# Shaping a minibinder against a LytTR-type domain

The starting design is a helical minibinder of 92 residues, set against an HTH LytTR-type domain-containing protein from Bacillota.

Target: MGEYIPVITKECSRKVRVDDIVYLEQRQRKVGIVTREATYECYEKISNIEKQLDERFYHTLKKLVVNLEQISAMRDQNVVFQNGTVLMLGRESYIRTKQVYTAYLRKLI

Starting binder: SRREELRRLLAELEQMASSEPNPQIANHLWMLKRFIEFLLENPDEPPSREAVALVFRRYRTMMRDERYRPFFERLRRVVRAEVARRRARRAQ

In silico complex, binder last:
Amino acid sequence: MGEYIPVITKECSRKVRVDDIVYLEQRQRKVGIVTREATYECYEKISNIEKQLDERFYHTLKKLVVNLEQISAMRDQNVVFQNGTVLMLGRESYIRTKQVYTAYLRKLI
Amino acid sequence: SRREELRRLLAELEQMASSEPNPQIANHLWMLKRFIEFLLENPDEPPSREAVALVFRRYRTMMRDERYRPFFERLRRVVRAEVARRRARRAQ
Repeated sequence: MGEYIPVITKECSRKVRVDDIVYLEQRQRKVGIVTREATYECYEKISNIEKQLDERFYHTLKKLVVNLEQISAMRDQNVVFQNGTVLMLGRESYIRTKQVYTAYLRKLI
Repeated sequence: SRREELRRLLAELEQMASSEPNPQIANHLWMLKRFIEFLLENPDEPPSREAVALVFRRYRTMMRDERYRPFFERLRRVVRAEVARRRARRAQ
């Protein structure tokens, strides 16, 4: 459980705070790493990044991992994040993700 | 067909997003691609009003980019027609 993950490209090597990650998305050969401040991309498989993460992160779609801690609300088949980002899920995915998110919220109480 | 139009939009979005050098702009394109994927994967389900509103808010932001403006005008037209079709079918 690291506080940071490395994001290394030819142009720049940096560390990204795990707490700042909103979601990860597999974009062909790259992973998009969306944080509260910026978006980064690196050549990597999302599964390799997932290994450095913790239980806050849920694989809601084949190509998408969301940080449950960054979700502000789920309604109308939307996942609304604290940074204003919105994901729309199909009915089945939404129901599964809502169950996971609700369980996560109950642990906070 | 409408389905074919949606598939063409999806392919164009993927090409645009993969070629976009600015990661923040690319992120908007990938998000729009996901909305089109929702429409294809759920052919008879109208998207929620909130989802449509949020998609068009991002579209409005992208309209300021002349590289993509003609594509977003077409995207807007196709998406509006498809959402209207689905809502009309649900009401029957």

The binder's helix 2 lies across the target's strands, reaching Y23, E25, R27 and T39 on one side and the stretch from L87 to G90 on the other. Helix 3 and the loop before it cover the target's D76, N78, V86 and M88, while helix 1 hydrogen-bonds to its Q28. Every complex here is a computer model, and every outcome is a prediction drawn from those models.

All substitutions are in the binder, and each mutant is built on the best design so far and compared with it.

## Helix 2 and the surrounding positions

The first mutant combines Q24S, R34E and R58G. Q24 hydrogen-bonds to the backbone of the target's T39, R34 forms a salt bridge with its E25 and touches L87, and R58 grazes its G84 and V86. The combination is predicted to be severely damaging, and the model cannot place the binder reliably. A glutamate facing the target's E25 could be repulsive, but the three effects cannot be separated.

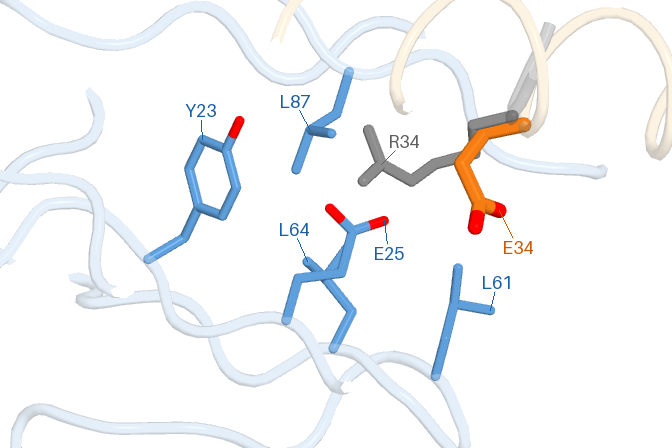
R34E near the target's Y23, E25 and L87, with the mutant laid onto the earlier pose (old side chain gray, new one orange, target residues blue). The close-ups each come from a single predicted structure, whose polar contacts are dashed; the discussion ignores those that don't recur across predictions.

E50M replaces a helix 3 glutamate that pairs with the target's R75 but also lies near its acidic D76. The substitution is predicted to be tolerated. Methionine rests against the target's V86, and losing an attraction along with a repulsion may roughly even out.

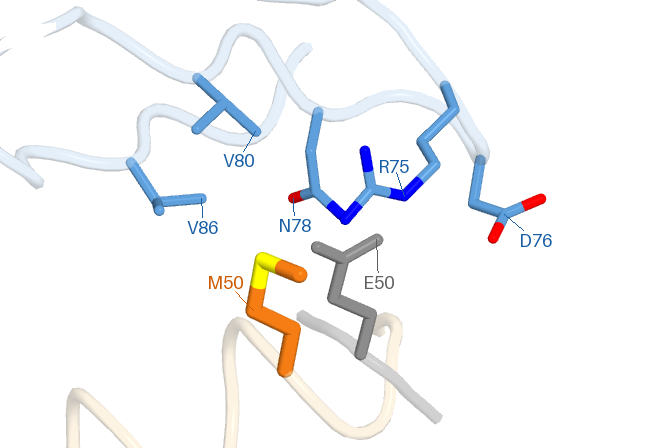
E50M beside the target's R75, D76 and V86.

In helix 4, R90Y changes a residue with no lasting contact to the target. Predicted stability is essentially unchanged. Tyrosine finds no steady partner either, which probably explains the indifference.

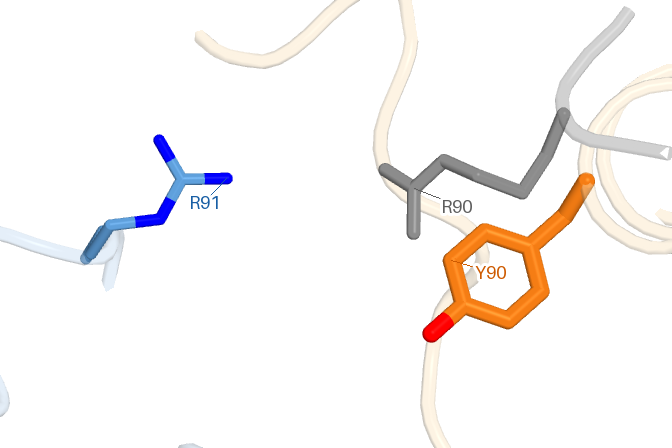
R90Y with the target's R91.

R34H alters the arginine that pairs with the target's E25 and touches L87. It is predicted to stabilize the complex greatly, and this mutant becomes the best design so far. Histidine hydrogen-bonds to E25 and nestles among the target's L61, K63, L64 and L87. A compact ring probably suits this leucine-lined spot better than a long, charged chain.

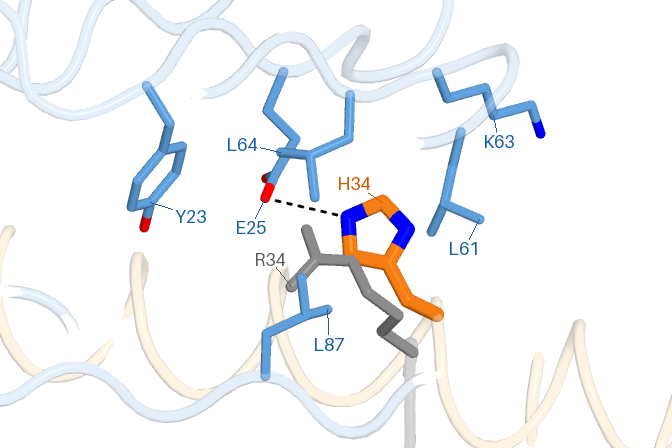
R34H among the target's E25, L61, K63, L64 and L87.

With H34 in place, N27G removes a side chain that hydrogen-bonds to the target's R27 and T39 and touches its V34. The change is predicted to be very damaging. Glycine offers only a backbone hydrogen bond to the target's Y23. The lost polar contacts likely matter, as may glycine's tendency to loosen a helix.

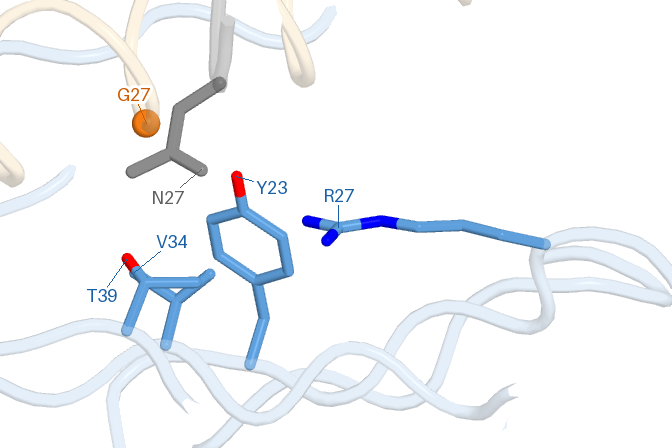
N27G near the target's Y23, R27, V34 and T39.

## The loop, helix 3 and their neighbors

The binder's loop residue E45 hydrogen-bonds to the backbone of the target's R91, and the next mutant carries E45N. The model predicts that this is tolerated. Asparagine bonds to the target's Q77 instead, so the R91 contact appears replaceable.

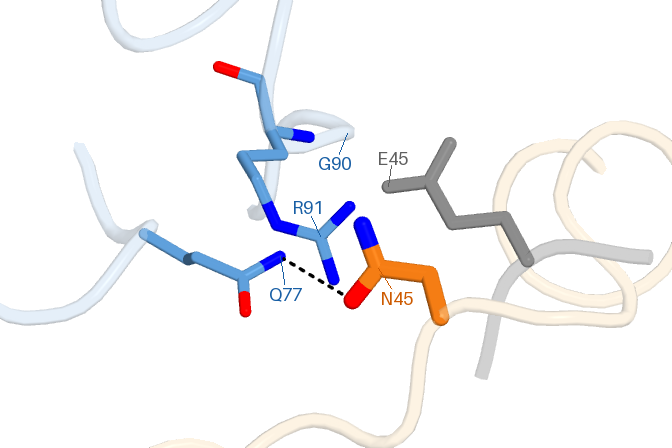
E45N near the target's Q77, G90 and R91.

P47R exchanges the loop proline that sits against the target's M88. A large destabilization is predicted. Arginine reaches the backbone of the target's D76, but the M88 contact goes, as does the bond between the binder's H34 and the target's E25. Proline's rigidity may help hold the binder in register.

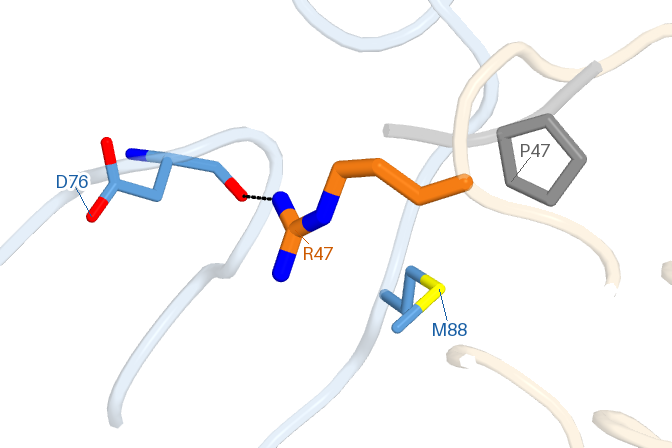
P47R with the target's D76 and M88.

M31I, E50Y and L54E arrive together. Beforehand, M31 touches the target's Y23 and L87, E50 its D76, and L54 its N78. The trio is predicted to be highly damaging, and the binder shifts position. I31 now meets the target's T85 and L87, Y50 bonds to its R75, and E54 lies against its V86. A charge on that nonpolar surface is a plausible cost, though no substitution can be singled out.

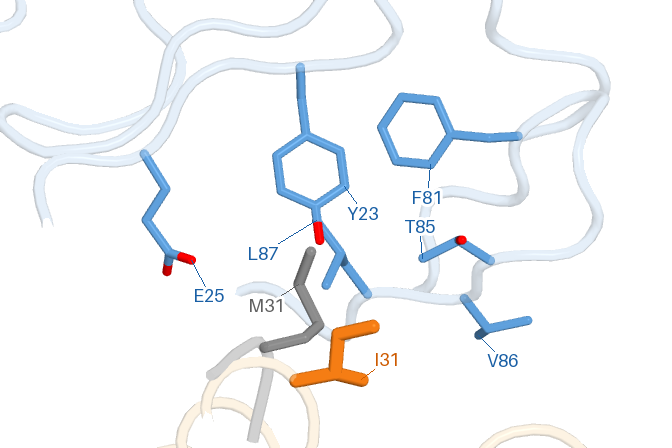
M31I near the target's Y23, T85 and L87.

E50D shortens the acid that touches the target's D76. It makes little difference to predicted stability. Aspartate stays against D76 despite their matching charges. Together with the methionine result, this suggests that position 50 contributes little.

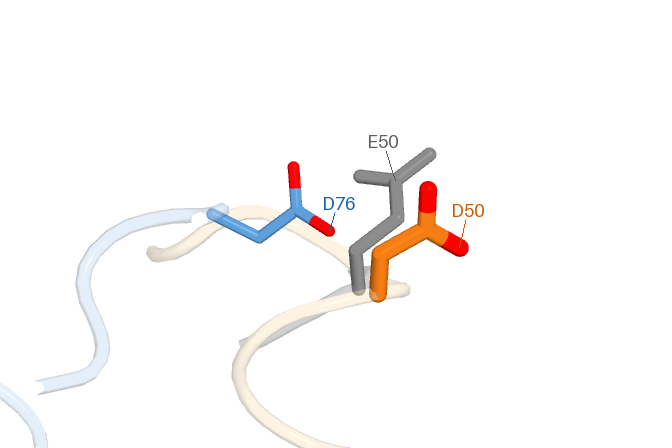
E50D next to the target's D76.

L54F swaps the leucine beside the target's N78 for an aromatic residue. This is predicted to be advantageous, and it is carried forward. Phenylalanine keeps the N78 contact and extends to the target's V80 and V86, probably covering nonpolar surface that leucine leaves open.

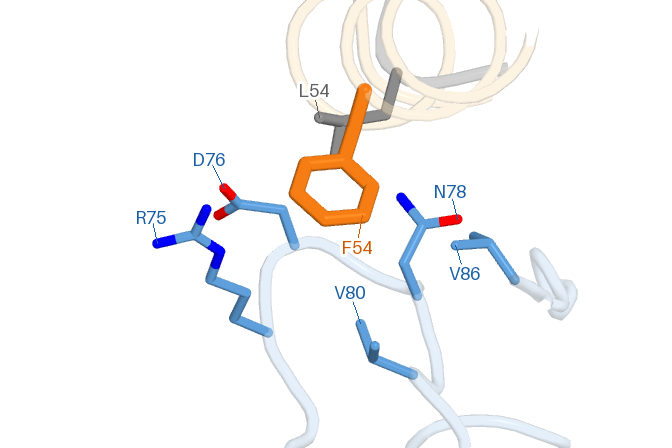
L54F against the target's N78, V80 and V86.

## Along the target's strands

The next mutant brings N27D, R58Q and M63E. N27 bonds to the target's R27 and T39 and touches its V34, R58 leans on its V86, and M63 has no regular partner. Together they are predicted to stabilize the complex, and all three join H34 and F54 in the best design so far. D27 forms a salt bridge with the target's R27 and keeps the T39 bond. Q58 hydrogen-bonds to the backbone of the target's V86, while E63 stays clear of the interface. Either new interaction could explain the gain, but neither is tested alone.

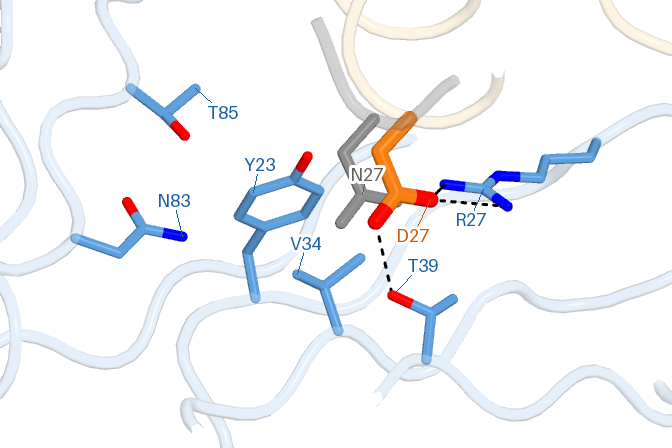
N27D near the target's R27, V34 and T39.

F35W enlarges the ring resting on the target's M88. The prediction is strongly destabilizing. Tryptophan still touches M88, but the binder's S48 and Q58 lose their bonds to the target's D76 and V86. The extra bulk may wedge these neighbors away.

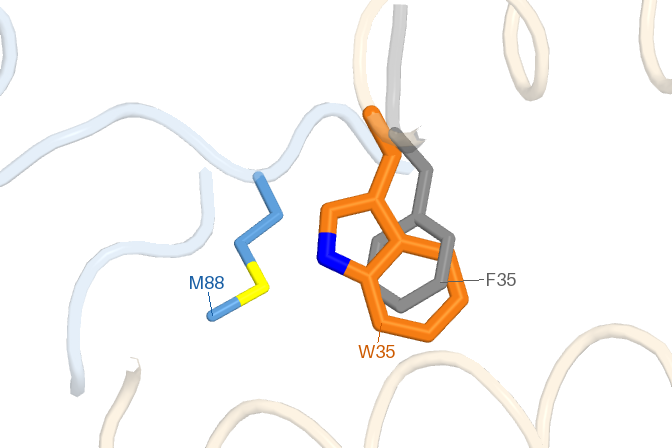
F35W at the target's M88.

F54M puts a flexible chain in place of the ring covering the target's V80 and V86. It is predicted to be tolerated, and F54 stays. Methionine touches the target's N78 and V86, suggesting that a nonpolar side chain with enough reach matters more than aromaticity.

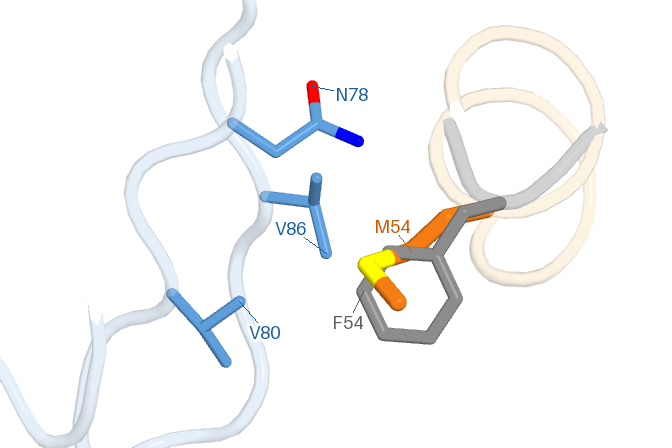
F54M with the target's N78, V80 and V86.

## Around the rim of the interface

E45R reverses the charge of the residue bonded to the backbone of the target's R91. This is predicted to be very damaging. Arginine bonds to the target's Q77, and the binder's S48 and Q58 lose their hydrogen bonds. Since asparagine makes the same switch to Q77 harmlessly, the likelier problem is a long, positive side chain near R91.

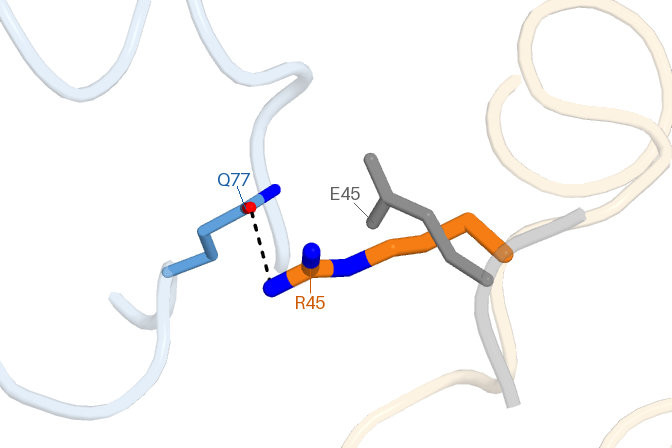
E45R near the target's Q77, with the old binder laid onto the new pose.

W30R replaces the tryptophan lying against the target's R27 and Q28. The complex is predicted to be much less stable. The new arginine still touches R27, but it probably trades a broad, favorable ring contact for repulsion between positive charges.

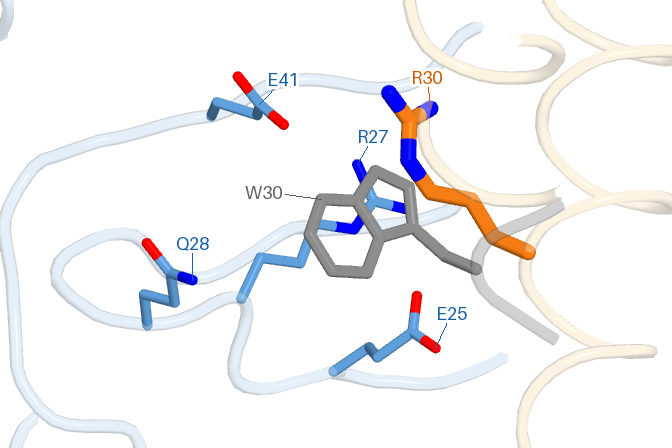
W30R near the target's E25, R27, Q28 and E41.

A51D changes a helix 3 alanine whose backbone hydrogen-bonds to the target's N78. The substitution is predicted to be damaging. Aspartate lands near the target's acidic D76, and the bond from the binder's S48 to D76 disappears. Repulsion, crowding or both may be responsible.

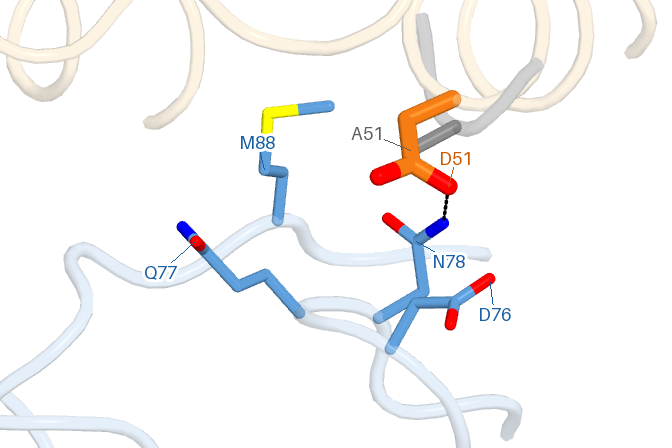
A51D beside the target's D76, Q77, N78 and M88.

A51H tries a ring in place of the same alanine next to the target's N78. It is predicted to destabilize the complex. Histidine bonds to the backbone of the target's D76 and touches Q77 and M88, yet the binder's S48 again loses its bond. Two such different replacements faring worse suggests that space here is tight.

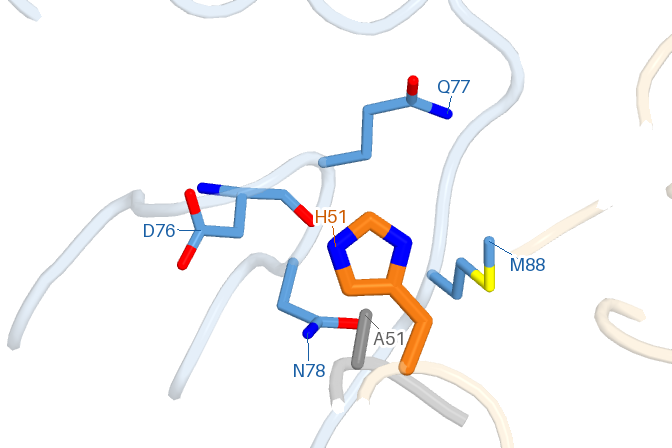
A51H beside the target's D76, Q77, N78 and M88.

Q58F replaces the glutamine that touches the target's V86 and bonds to its backbone. The predicted damage is large. Phenylalanine makes no sustained contact, and the binder's H34 and F35 lose nonpolar contacts as well. A ring cannot supply glutamine's hydrogen bond, which may unsettle the wider interface.

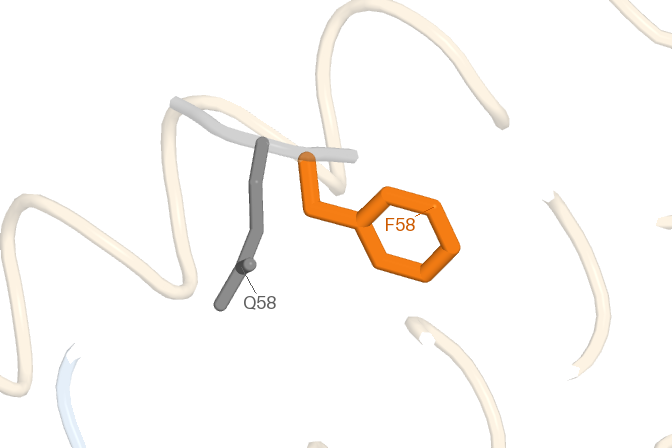
Q58F, with the old binder laid onto the new pose and no target residue close enough to draw.

E45D shortens the acid bonded to the backbone of the target's R91. The mutant is predicted to be about as stable as the best design so far, which keeps E45. Aspartate retains the bond and adds one to the target's Q77, consistent with a site that accepts several acidic or neutral polar residues.

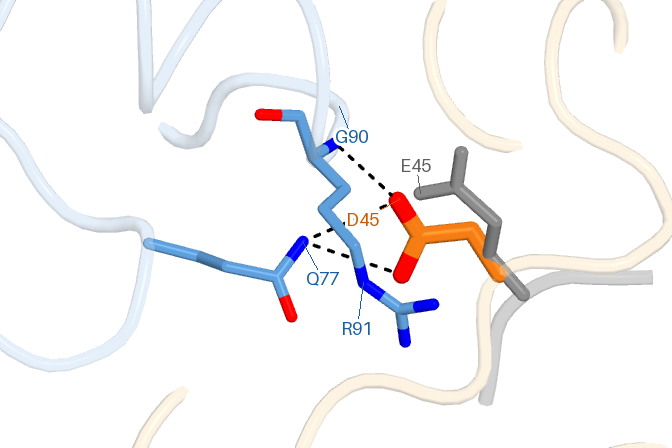
E45D near the target's Q77, G90 and R91.

## What the target asks of a binder

The best design overall carries N27D, R34H, L54F, R58Q and M63E, and is predicted to form a far more stable complex than the starting binder.

Final binder: SRREELRRLLAELEQMASSEPNPQIADHLWMLKHFIEFLLENPDEPPSREAVAFVFRQYRTMERDERYRPFFERLRRVVRAEVARRRARRAQ

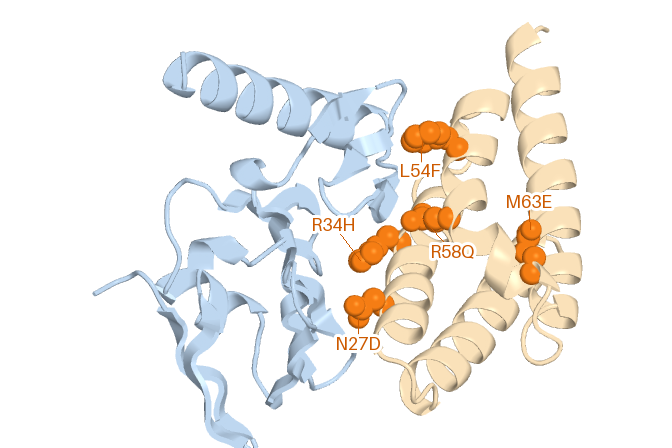
The final complex, with the target in pale blue, the binder in pale orange and the side chains that differ from the start as orange spheres.

On helix 2, the predictions favor histidine at 34, bonding to the target's E25 amid its leucines. They also favor aspartate or asparagine at 27, facing the target's R27 and T39, with tryptophan alongside at 30. The target's M88 is best served by keeping the binder's F35 and P47.

On helix 3, the models prefer a small residue at 51 and a far-reaching nonpolar one, phenylalanine or methionine, at 54. Glutamine at 58 suits the backbone of the target's V86, although its gain comes only as part of a group. Binder positions 50 and 90 accept the single substitutions tried, and 45 takes glutamate, aspartate or asparagine.

The predictions argue against arginine at 30, 45 or 47, glycine at 27, phenylalanine at 58, and added bulk at 35 or 51. A new contact is worth little in these models if it comes at the expense of those around it.